Scientist: The target is a DUF2267 domain-containing protein from Hyphomicrobiales: MAQLRMFAEEAPPPPAATVDPERVRRKLAAFLAEVRESGAQGLSLERRRLIETVVPQMTRWLPKDEAERTRKAFSEALAA

The starting binder is a nanobody, numbered sequentially along its chain: EVQLVESGGGLVQAGGSLRLSCVASGITISDNIIAWYRQPPGNERDWVATINGDEPDYADSVKGRFTVSRDNAKNTLYLQMNSLEPEDTATYYCWDLDDEIWGQGTLVTVSS

Co-folded model of the target and the binder:
């Protein structure tokens, strides 16, 4: 029967957000501030590698649009 | 003091299985975000798996072969590795997001 609504109106399941997004945001913001303050050239190689290694995975815990903006911000900060 | 101690690594033939453990102290593993990374010889660390609340997440290269789980009573994170391949050879580390702490690593060598 015409319960198109059974398919189209169901909210998608929430993203994988059982992790507290605010905790992730604070940590990412701290990393980003560090990159911006030091500049890409001011970070040690080890510190830069750490940030480049963990940030992409950390953003997977954020909502999709926010994750994309965050990854872009890091890309820009590390290129500067 | 927060510590993560990995164990369970060793030498295994291709197609074999291993289970790694990461025992945490100084934090409660269920209240924290802890992930598995690996570093192949001569290469950089790569993400392997995370458990996010009740939802696991895996790198494409291990999906279907590796399973992450935890035992809260033992404060331990596990990585069950099946159908191992030589390219899985690496030192495996657990990583704590909030404290930015790595464990010492446990070596897995997969021979053909």
């Amino acid at each position: 029967m015409a319960q198109l609504r059974m398919f189209a109106e169901e909210a998608p399941p929430p993203p994988a957000a059982t992790v507290d997004p605010e905790r992730v945001r604070r940590k990412l913001a701290a990393f980003l501030a560090e990159v911006r303050e030091s500049g890409a050239q001011g970070l040690s190689l080890e510190r830069r590698r750490l940030i480049e290694t963990v940030v992409p995975q950390m953003t997977r815990w954020l909502p999709k649009d926010e994750a994309e903006r965050t990854r872009k911000a890091f890309s820009e900060a590390l290129a500067a | 003091e927060v510590q993560l101690v990995e164990s369970g690594g060793g030498l295994v033939q291709a197609g074999g299985s291993l289970r790694l453990s990461c025992v945490a102290s100084g934090i409660t593993i269920s209240d924290n975000i802890i992930a598995w990374y690996r570093q192949p010889p001569g290469n950089e660390r790569d993400w392997v798996a995370t458990i996010n609340g009740d939802e696991p997440d895996y790198a494409d290269s291990v999906k279907g072969r590796f399973t992450v789980s935890r035992d809260n009573a033992k404060n331990t994170l596990y990585l069950q590795m099946n159908s191992l391949e030589p390219e899985d050879t690496a030192t495996y580390y657990c990583w704590d997001l909030d404290d930015e702490i790595w464990g010492q690593g446990t070596l897995v060598t997969v021979s053909s």

Every structure and binding outcome we discuss comes from computation rather than experiment.

The binder's Tyr58, in CDR2, only grazes the target's Arg60. How would you describe the impact of Tyr58Trp on binding?

Colleague: Negligible, by prediction. The pose shifts, but tryptophan also just grazes Arg60, so the larger ring seems to add little. The parent sequence stays.

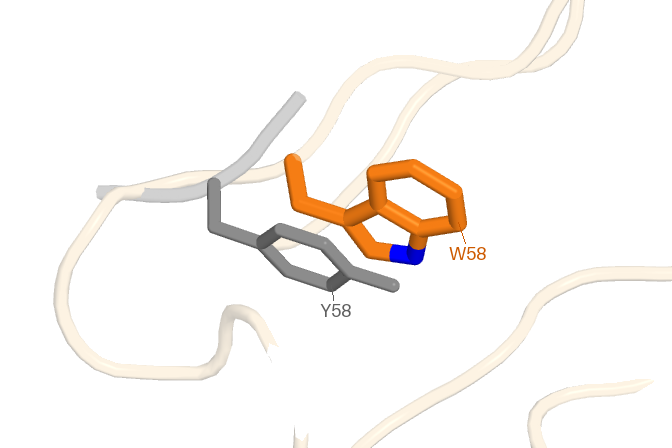
Tyr58Trp, with no target residue near enough to draw; close-ups show old side chains in gray, new ones in orange and target residues in blue. Dashes in these pictures mark polar contacts in a single prediction; the text follows the consensus of the predictions, so the two can differ.

Scientist: In CDR1, Asn32 brushes the target's Arg23. In CDR3, Glu100 packs against the target's Lys27 and Phe31 and forms salt bridges with Lys27 and Arg47. Does Asn32His/Glu100Pro hold the target more firmly than the parent sequence?

Colleague: No, less firmly, the predictions say, and no reliable pose emerges. Proline cannot form salt bridges and constrains the backbone, making it the likelier culprit, though this mutant doesn't separate the two substitutions.

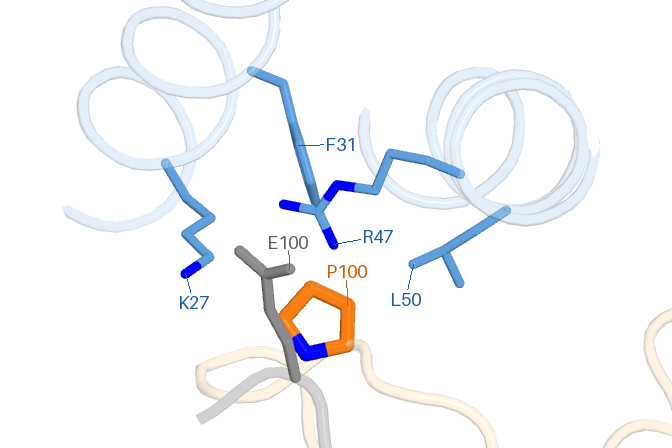
Glu100Pro beside the target's Lys27, Phe31, Arg47 and Leu50.

Scientist: Asn52, in CDR2, contacts the target's Val19 and Trp61 and hydrogen-bonds to the Val19 backbone. Would you call Asn52Ile a stronger or weaker binder?

Colleague: Stronger, as modelled. Isoleucine gives up the hydrogen bond but packs against Val19, Trp61 and now Gln57, while the binder's Arg45 gains a salt bridge to the target's Glu46. A nonpolar side chain probably suits this largely hydrophobic patch. This becomes the parent sequence.

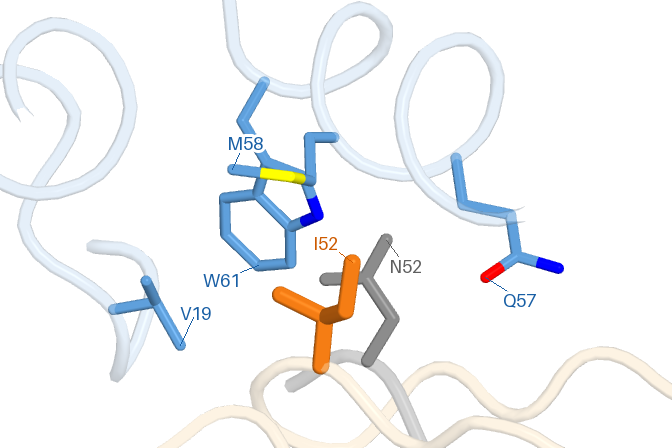
Asn52Ile near the target's Val19, Gln57, Met58 and Trp61.

Scientist: In CDR3, Trp95 rests on the target's Leu50, and Leu97 on its Lys27, Phe31, Val54 and Met58. Is it true that Trp95Gln/Leu97Val binds more poorly than the parent sequence?

Colleague: Yes, it is predicted to bind far more poorly, with no dependable pose. Both substitutions remove nonpolar bulk facing the target's helices, so either could be responsible.

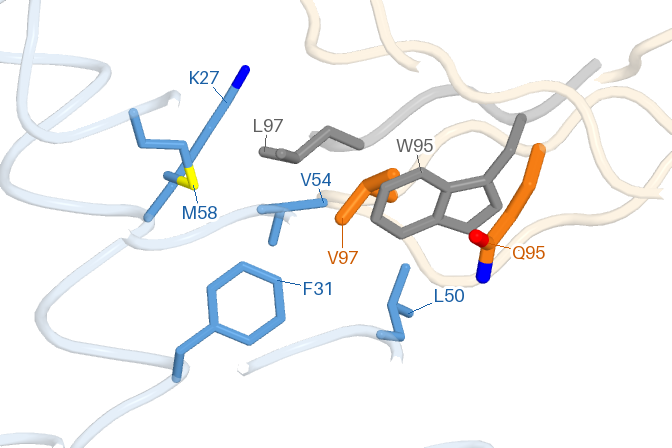
Trp95Gln/Leu97Val with the target's Lys27, Phe31, Leu50, Val54 and Met58.

Scientist: What impact does Leu97Phe alone have, given leucine's place among those four target residues?

Colleague: A negative one, in the model. Phenylalanine keeps Lys27 and Met58 but loses Phe31 and Val54. A flat, rigid ring apparently fits less well than branched leucine, although both are hydrophobic.

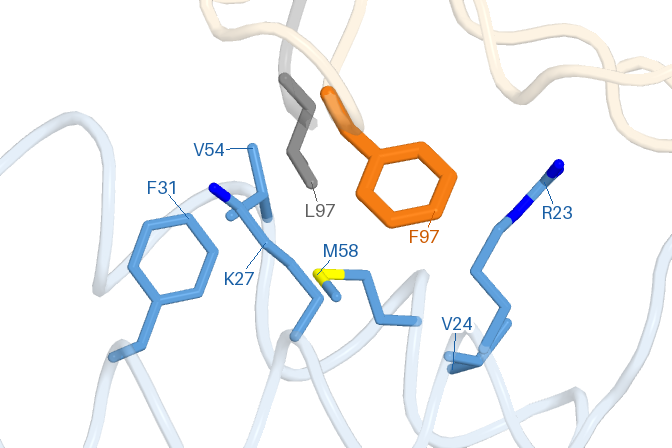
Leu97Phe among the target's Lys27, Phe31, Val54 and Met58.

Scientist: Gly53, in CDR2, lies at the edge of the target's Val19 and Trp61. Does Gly53Tyr/Leu97Arg, which also replaces that leucine, give a firmer hold?

Colleague: No, the predicted hold is much looser, and the pose is uncertain. Arginine would bring a positive charge into a mostly nonpolar site next to the target's Lys27. That is a plausible cause, but the tyrosine may contribute.

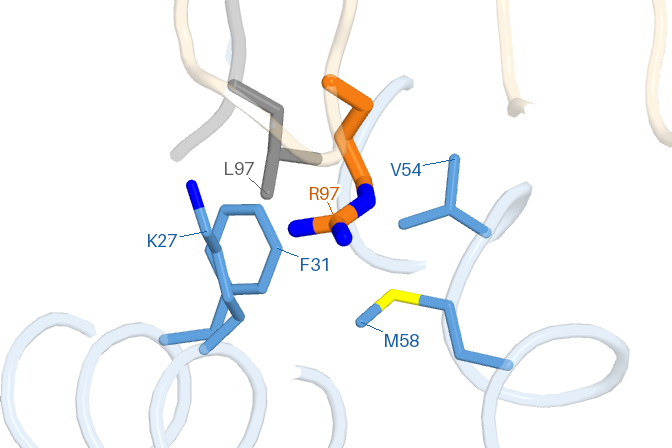
Leu97Arg facing the target's Lys27, Phe31, Val54 and Met58.

Scientist: Asp54, also in CDR2, has no consistent contact with the target. Is Asp54Gly/Leu97Phe stronger or weaker than the parent sequence?

Colleague: Weaker, by computation. Gly54 finds no steady contact either. The pose moves, and Phe97 packs against the target's Gln57 and Met58, losing three of leucine's partners. Leu97Phe is unfavorable alone, and the glycine evidently doesn't rescue it.

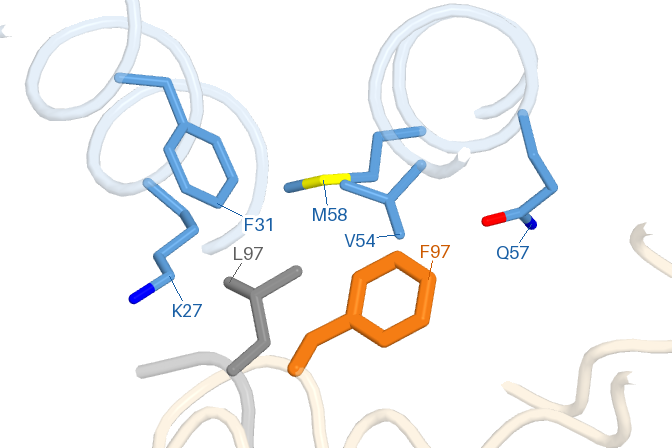
Leu97Phe with the target's Lys27, Phe31, Val54, Gln57 and Met58.

Scientist: Take Trp95Asp, at the tryptophan covering the target's Leu50. Should I expect poorer binding?

Colleague: Yes, far poorer in the prediction, which settles on no trustworthy pose. This single substitution shows that position 95 matters, probably because a small, charged side chain cannot cover a hydrophobic surface as the indole ring does.

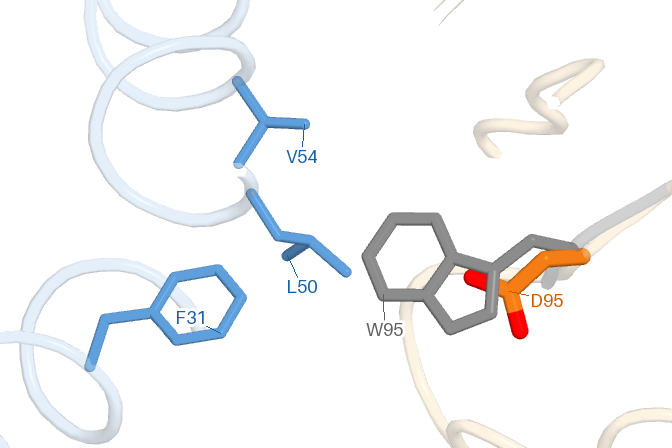
Trp95Asp near the target's Phe31, Leu50 and Val54.

Scientist: Asp57, in CDR2, forms a salt bridge with the target's Arg60, while Glu100 pairs with its Lys27 and Arg47. How does Asp57Pro/Glu100Leu affect binding?

Colleague: Very negatively, according to the model, and the binder cannot be placed with confidence. Both acidic anchors disappear together, which likely explains it, though their shares can't be told apart.

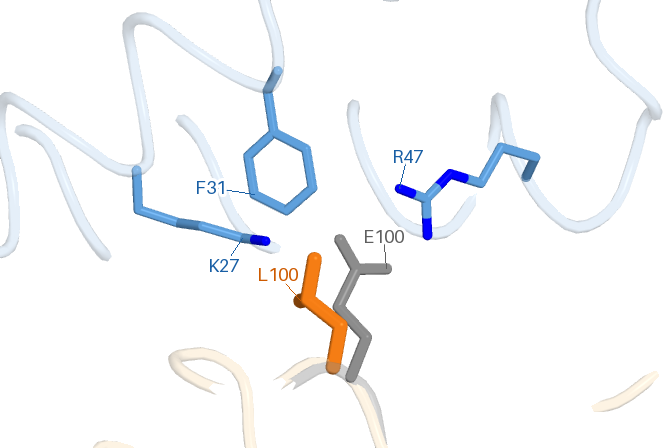
Glu100Leu beside the target's Lys27, Phe31 and Arg47.

Scientist: Thr50, in CDR2, packs against the target's Gln57 and hydrogen-bonds to it. Is the target bound more firmly with Thr50Asp?

Colleague: No, less firmly, as computed. Aspartate keeps the hydrogen bond but loses the packing, and the binder's Ile52 also loses touch with Gln57. Putting a charge against this neutral surface may cost more than the bond repays.

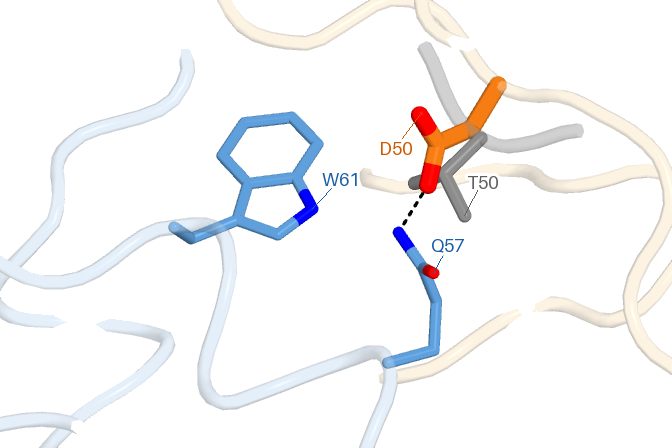
Thr50Asp with the target's Gln57 and Trp61.

Scientist: Would Glu100Gln, at the glutamate bridging the target's Lys27 and Arg47, make a stronger or weaker binder?

Colleague: A much weaker one, in the prediction, without a credible pose. Glutamine has nearly the same shape as glutamate but no charge, so the negative charge itself appears to be what this basic site needs.

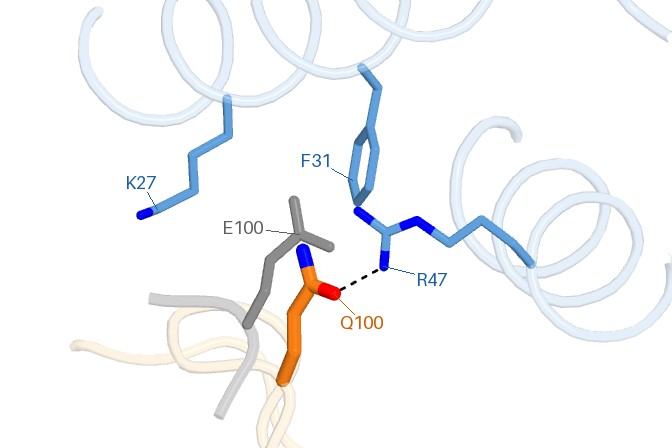
Glu100Gln next to the target's Lys27, Phe31 and Arg47.

Scientist: Gly53Ala/Leu97Arg changes the glycine skirting the target's Val19 and Trp61, along with the leucine against its helices. Is it true that this binds more poorly?

Colleague: Yes, predicted binding falls steeply, and the pose is unresolved. The result is similar with small alanine or large tyrosine at 53, which points toward the shared Arg97 without isolating it.

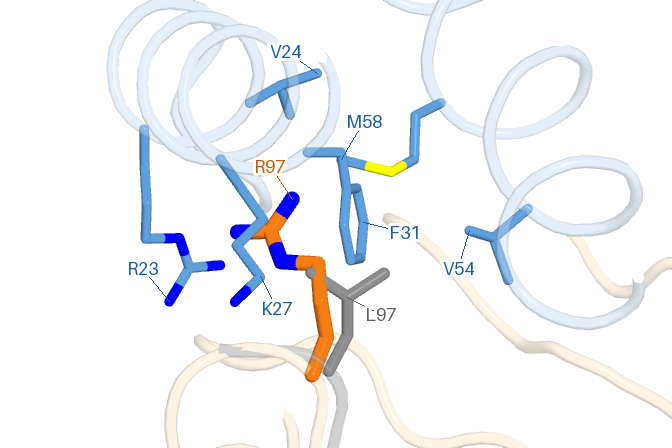
Leu97Arg among the target's Arg23, Lys27, Phe31, Val54 and Met58.

Scientist: Asn32 lightly touches the target's Arg23, and Glu55, in CDR2, lightly touches its Trp61. What is the impact of Asn32His/Glu55Lys?

Colleague: Positive, by prediction, and both substitutions enter the parent sequence. His32 remains peripheral, while Lys55 packs against Trp61 and the binder's Ile52 reaches the target's Met58. Lysine's long chain and positive charge can suit an aromatic ring, though neither substitution can be credited alone. Since His32 is tolerated here, Glu100Pro looks more responsible for the earlier loss.

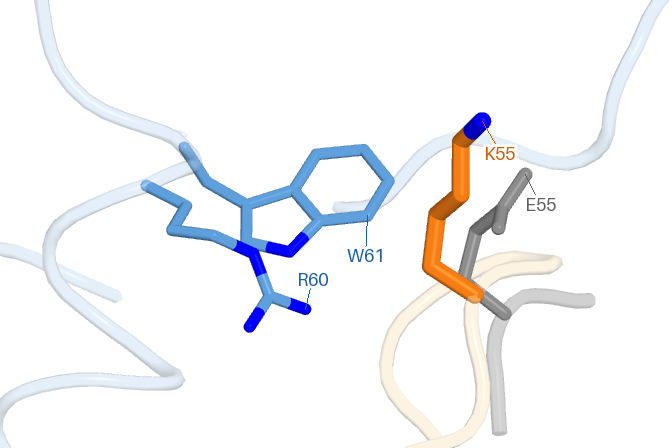
Glu55Lys near the target's Arg60 and Trp61.

Scientist: Asp57 now touches the target's Gln57 as well as pairing with Arg60, and Leu97 retains its four partners. Does Asp57Val/Leu97Tyr bind more firmly than this parent sequence?

Colleague: No, far less firmly in the model. Val57 only brushes Arg60, and Tyr97 keeps Val54 and Met58 but loses Lys27 and Phe31. The missing salt bridge and the awkward ring may both count.

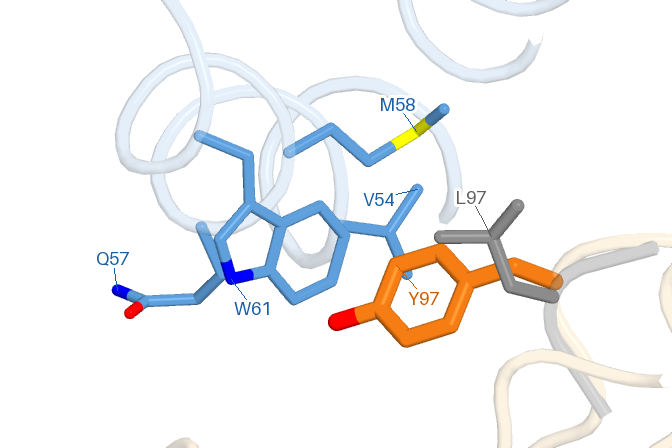
Leu97Tyr with the target's Val54, Gln57, Met58 and Trp61.

Scientist: Thr50 still hydrogen-bonds to the target's Gln57, while Gly53 skims its Ala17, Val19 and Trp61. Is Thr50Gln/Gly53Gln stronger or weaker?

Colleague: Stronger, as predicted, and it becomes the parent sequence. In a shifted pose, Gln50 keeps the packing and hydrogen bond to Gln57 and adds bonds to the Gln57 backbone and to Trp61. Gln53 bonds to the target's Val19 backbone and packs against Pro21. The binder's Ile33 also settles against the target's Val19, Val24 and Trp61. Long, neutral amides seem to reach partners that shorter residues miss, but the credit belongs to the pair.

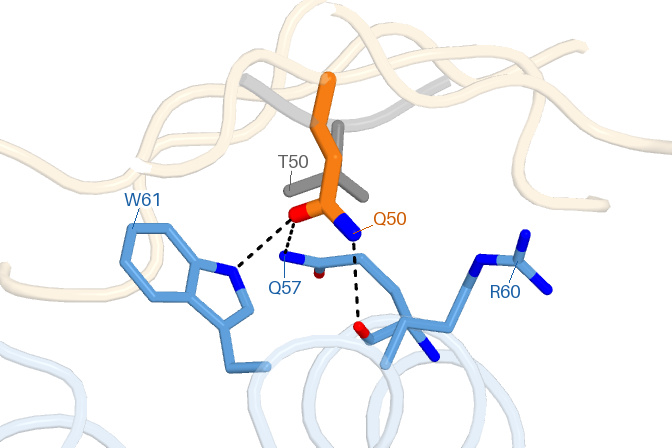
Thr50Gln beside the target's Gln57, Arg60 and Trp61.

Scientist: Here Asp57 both packs against the target's Arg60 and forms a salt bridge with it. Does Asp57Thr bind more poorly?

Colleague: Yes, much more poorly, the computation suggests. Threonine makes no steady target contact, and the binder's Ala35 and Tyr37 lose interactions with the target's Gln57. The charge pair probably steadies this side of the interface.

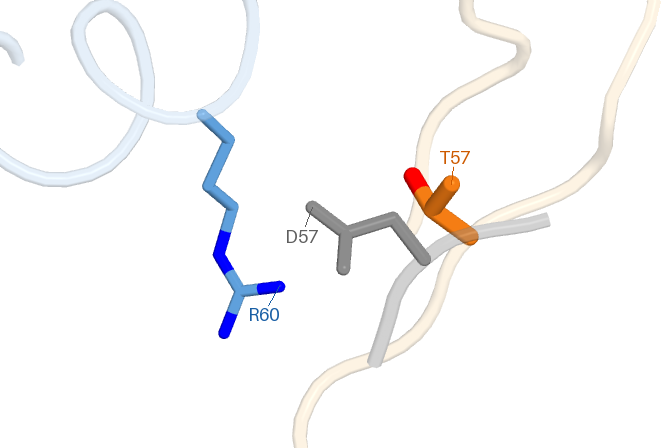
Asp57Thr with the target's Arg60.

Scientist: Ile51, in CDR2, just reaches the target's Trp61, and Glu100 still bridges its Lys27 and Arg47. How would you describe the effect of Ile51Leu/Glu100Arg?

Colleague: Strongly negative in the prediction, with no convincing pose. Arginine would set a positive charge against two others. That fits the loss with Glu100Gln, although a contribution from Leu51 can't be excluded.

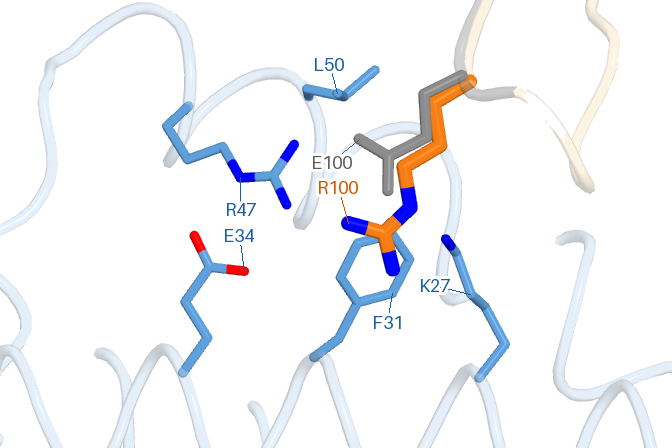
Glu100Arg near the target's Lys27, Phe31, Glu34 and Arg47.

Scientist: The backbone of Asp31, in CDR1, hydrogen-bonds to the target's Arg23. Does Asp31Glu/Asp57Thr, which also changes the partner of Arg60, grip more firmly?

Colleague: No, the modelled grip is much weaker. Glu31 preserves the backbone bond, while Thr57 hardly touches Arg60. Asp57Thr alone causes a large drop, so it is probably enough to explain this one.

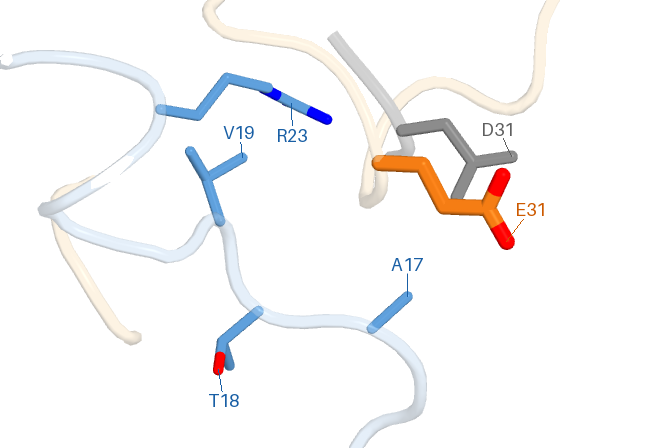
Asp31Glu beside the target's Ala17, Thr18, Val19 and Arg23.

Scientist: Gln53 engages the target's Val19 backbone and Pro21, and Trp95 covers its Leu50 and Val54. Is Gln53Leu/Trp95Leu stronger or weaker?

Colleague: Far weaker, by prediction. Leu53 packs against the target's Trp61 but loses both of glutamine's contacts, and Leu95 only grazes Val54. Hydrophobicity without tryptophan's size may be insufficient at 95, though the lost hydrogen bond could matter too.

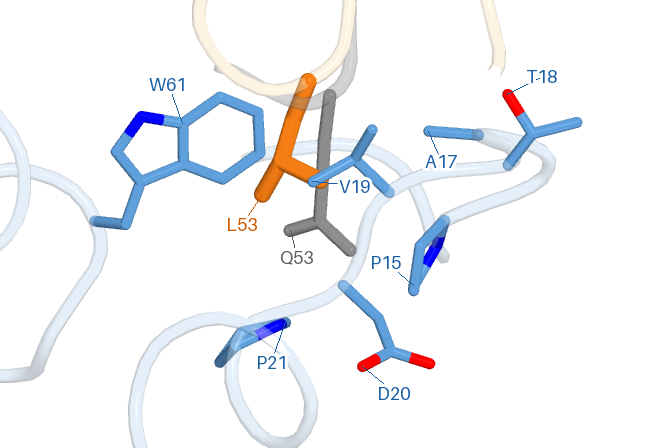
Gln53Leu near the target's Val19, Pro21 and Trp61.

Scientist: Which design comes out best overall?

Colleague: The one carrying Asn32His/Thr50Gln/Asn52Ile/Gly53Gln/Glu55Lys. It is predicted to bind far better than the starting nanobody, with a confidently modelled interface.

Its sequence is: EVQLVESGGGLVQAGGSLRLSCVASGITISDHIIAWYRQPPGNERDWVAQIIQDKPDYADSVKGRFTVSRDNAKNTLYLQMNSLEPEDTATYYCWDLDDEIWGQGTLVTVSS

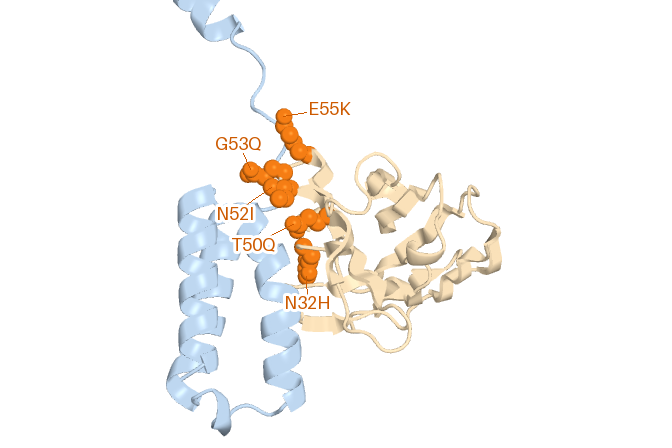
The final complex, with the target in pale blue, the binder in pale orange and side chains that differ from the start as orange spheres.

Scientist: So what does this target want from a binder?

Colleague: The predictions favor two acidic anchors with closely fitted nonpolar packing between them. The binder's Glu100 pairs with the target's Lys27 and Arg47, and its Asp57 with the target's Arg60. Between these, position 95 prefers a large aromatic, tryptophan, over the target's Leu50 and Val54, while 97 prefers leucine against its Lys27, Phe31 and Met58.

The gains center on CDR2, facing the target's Val19, Gln57 and Trp61. There the models favor hydrophobic isoleucine at 52, neutral, hydrogen-bonding glutamines together at 50 and 53, and lysine at 55 in combination with His32 in CDR1.

They disfavor removing either anchor's charge, shrinking Trp95, placing an aromatic ring or arginine at 97, and putting aspartate at 50.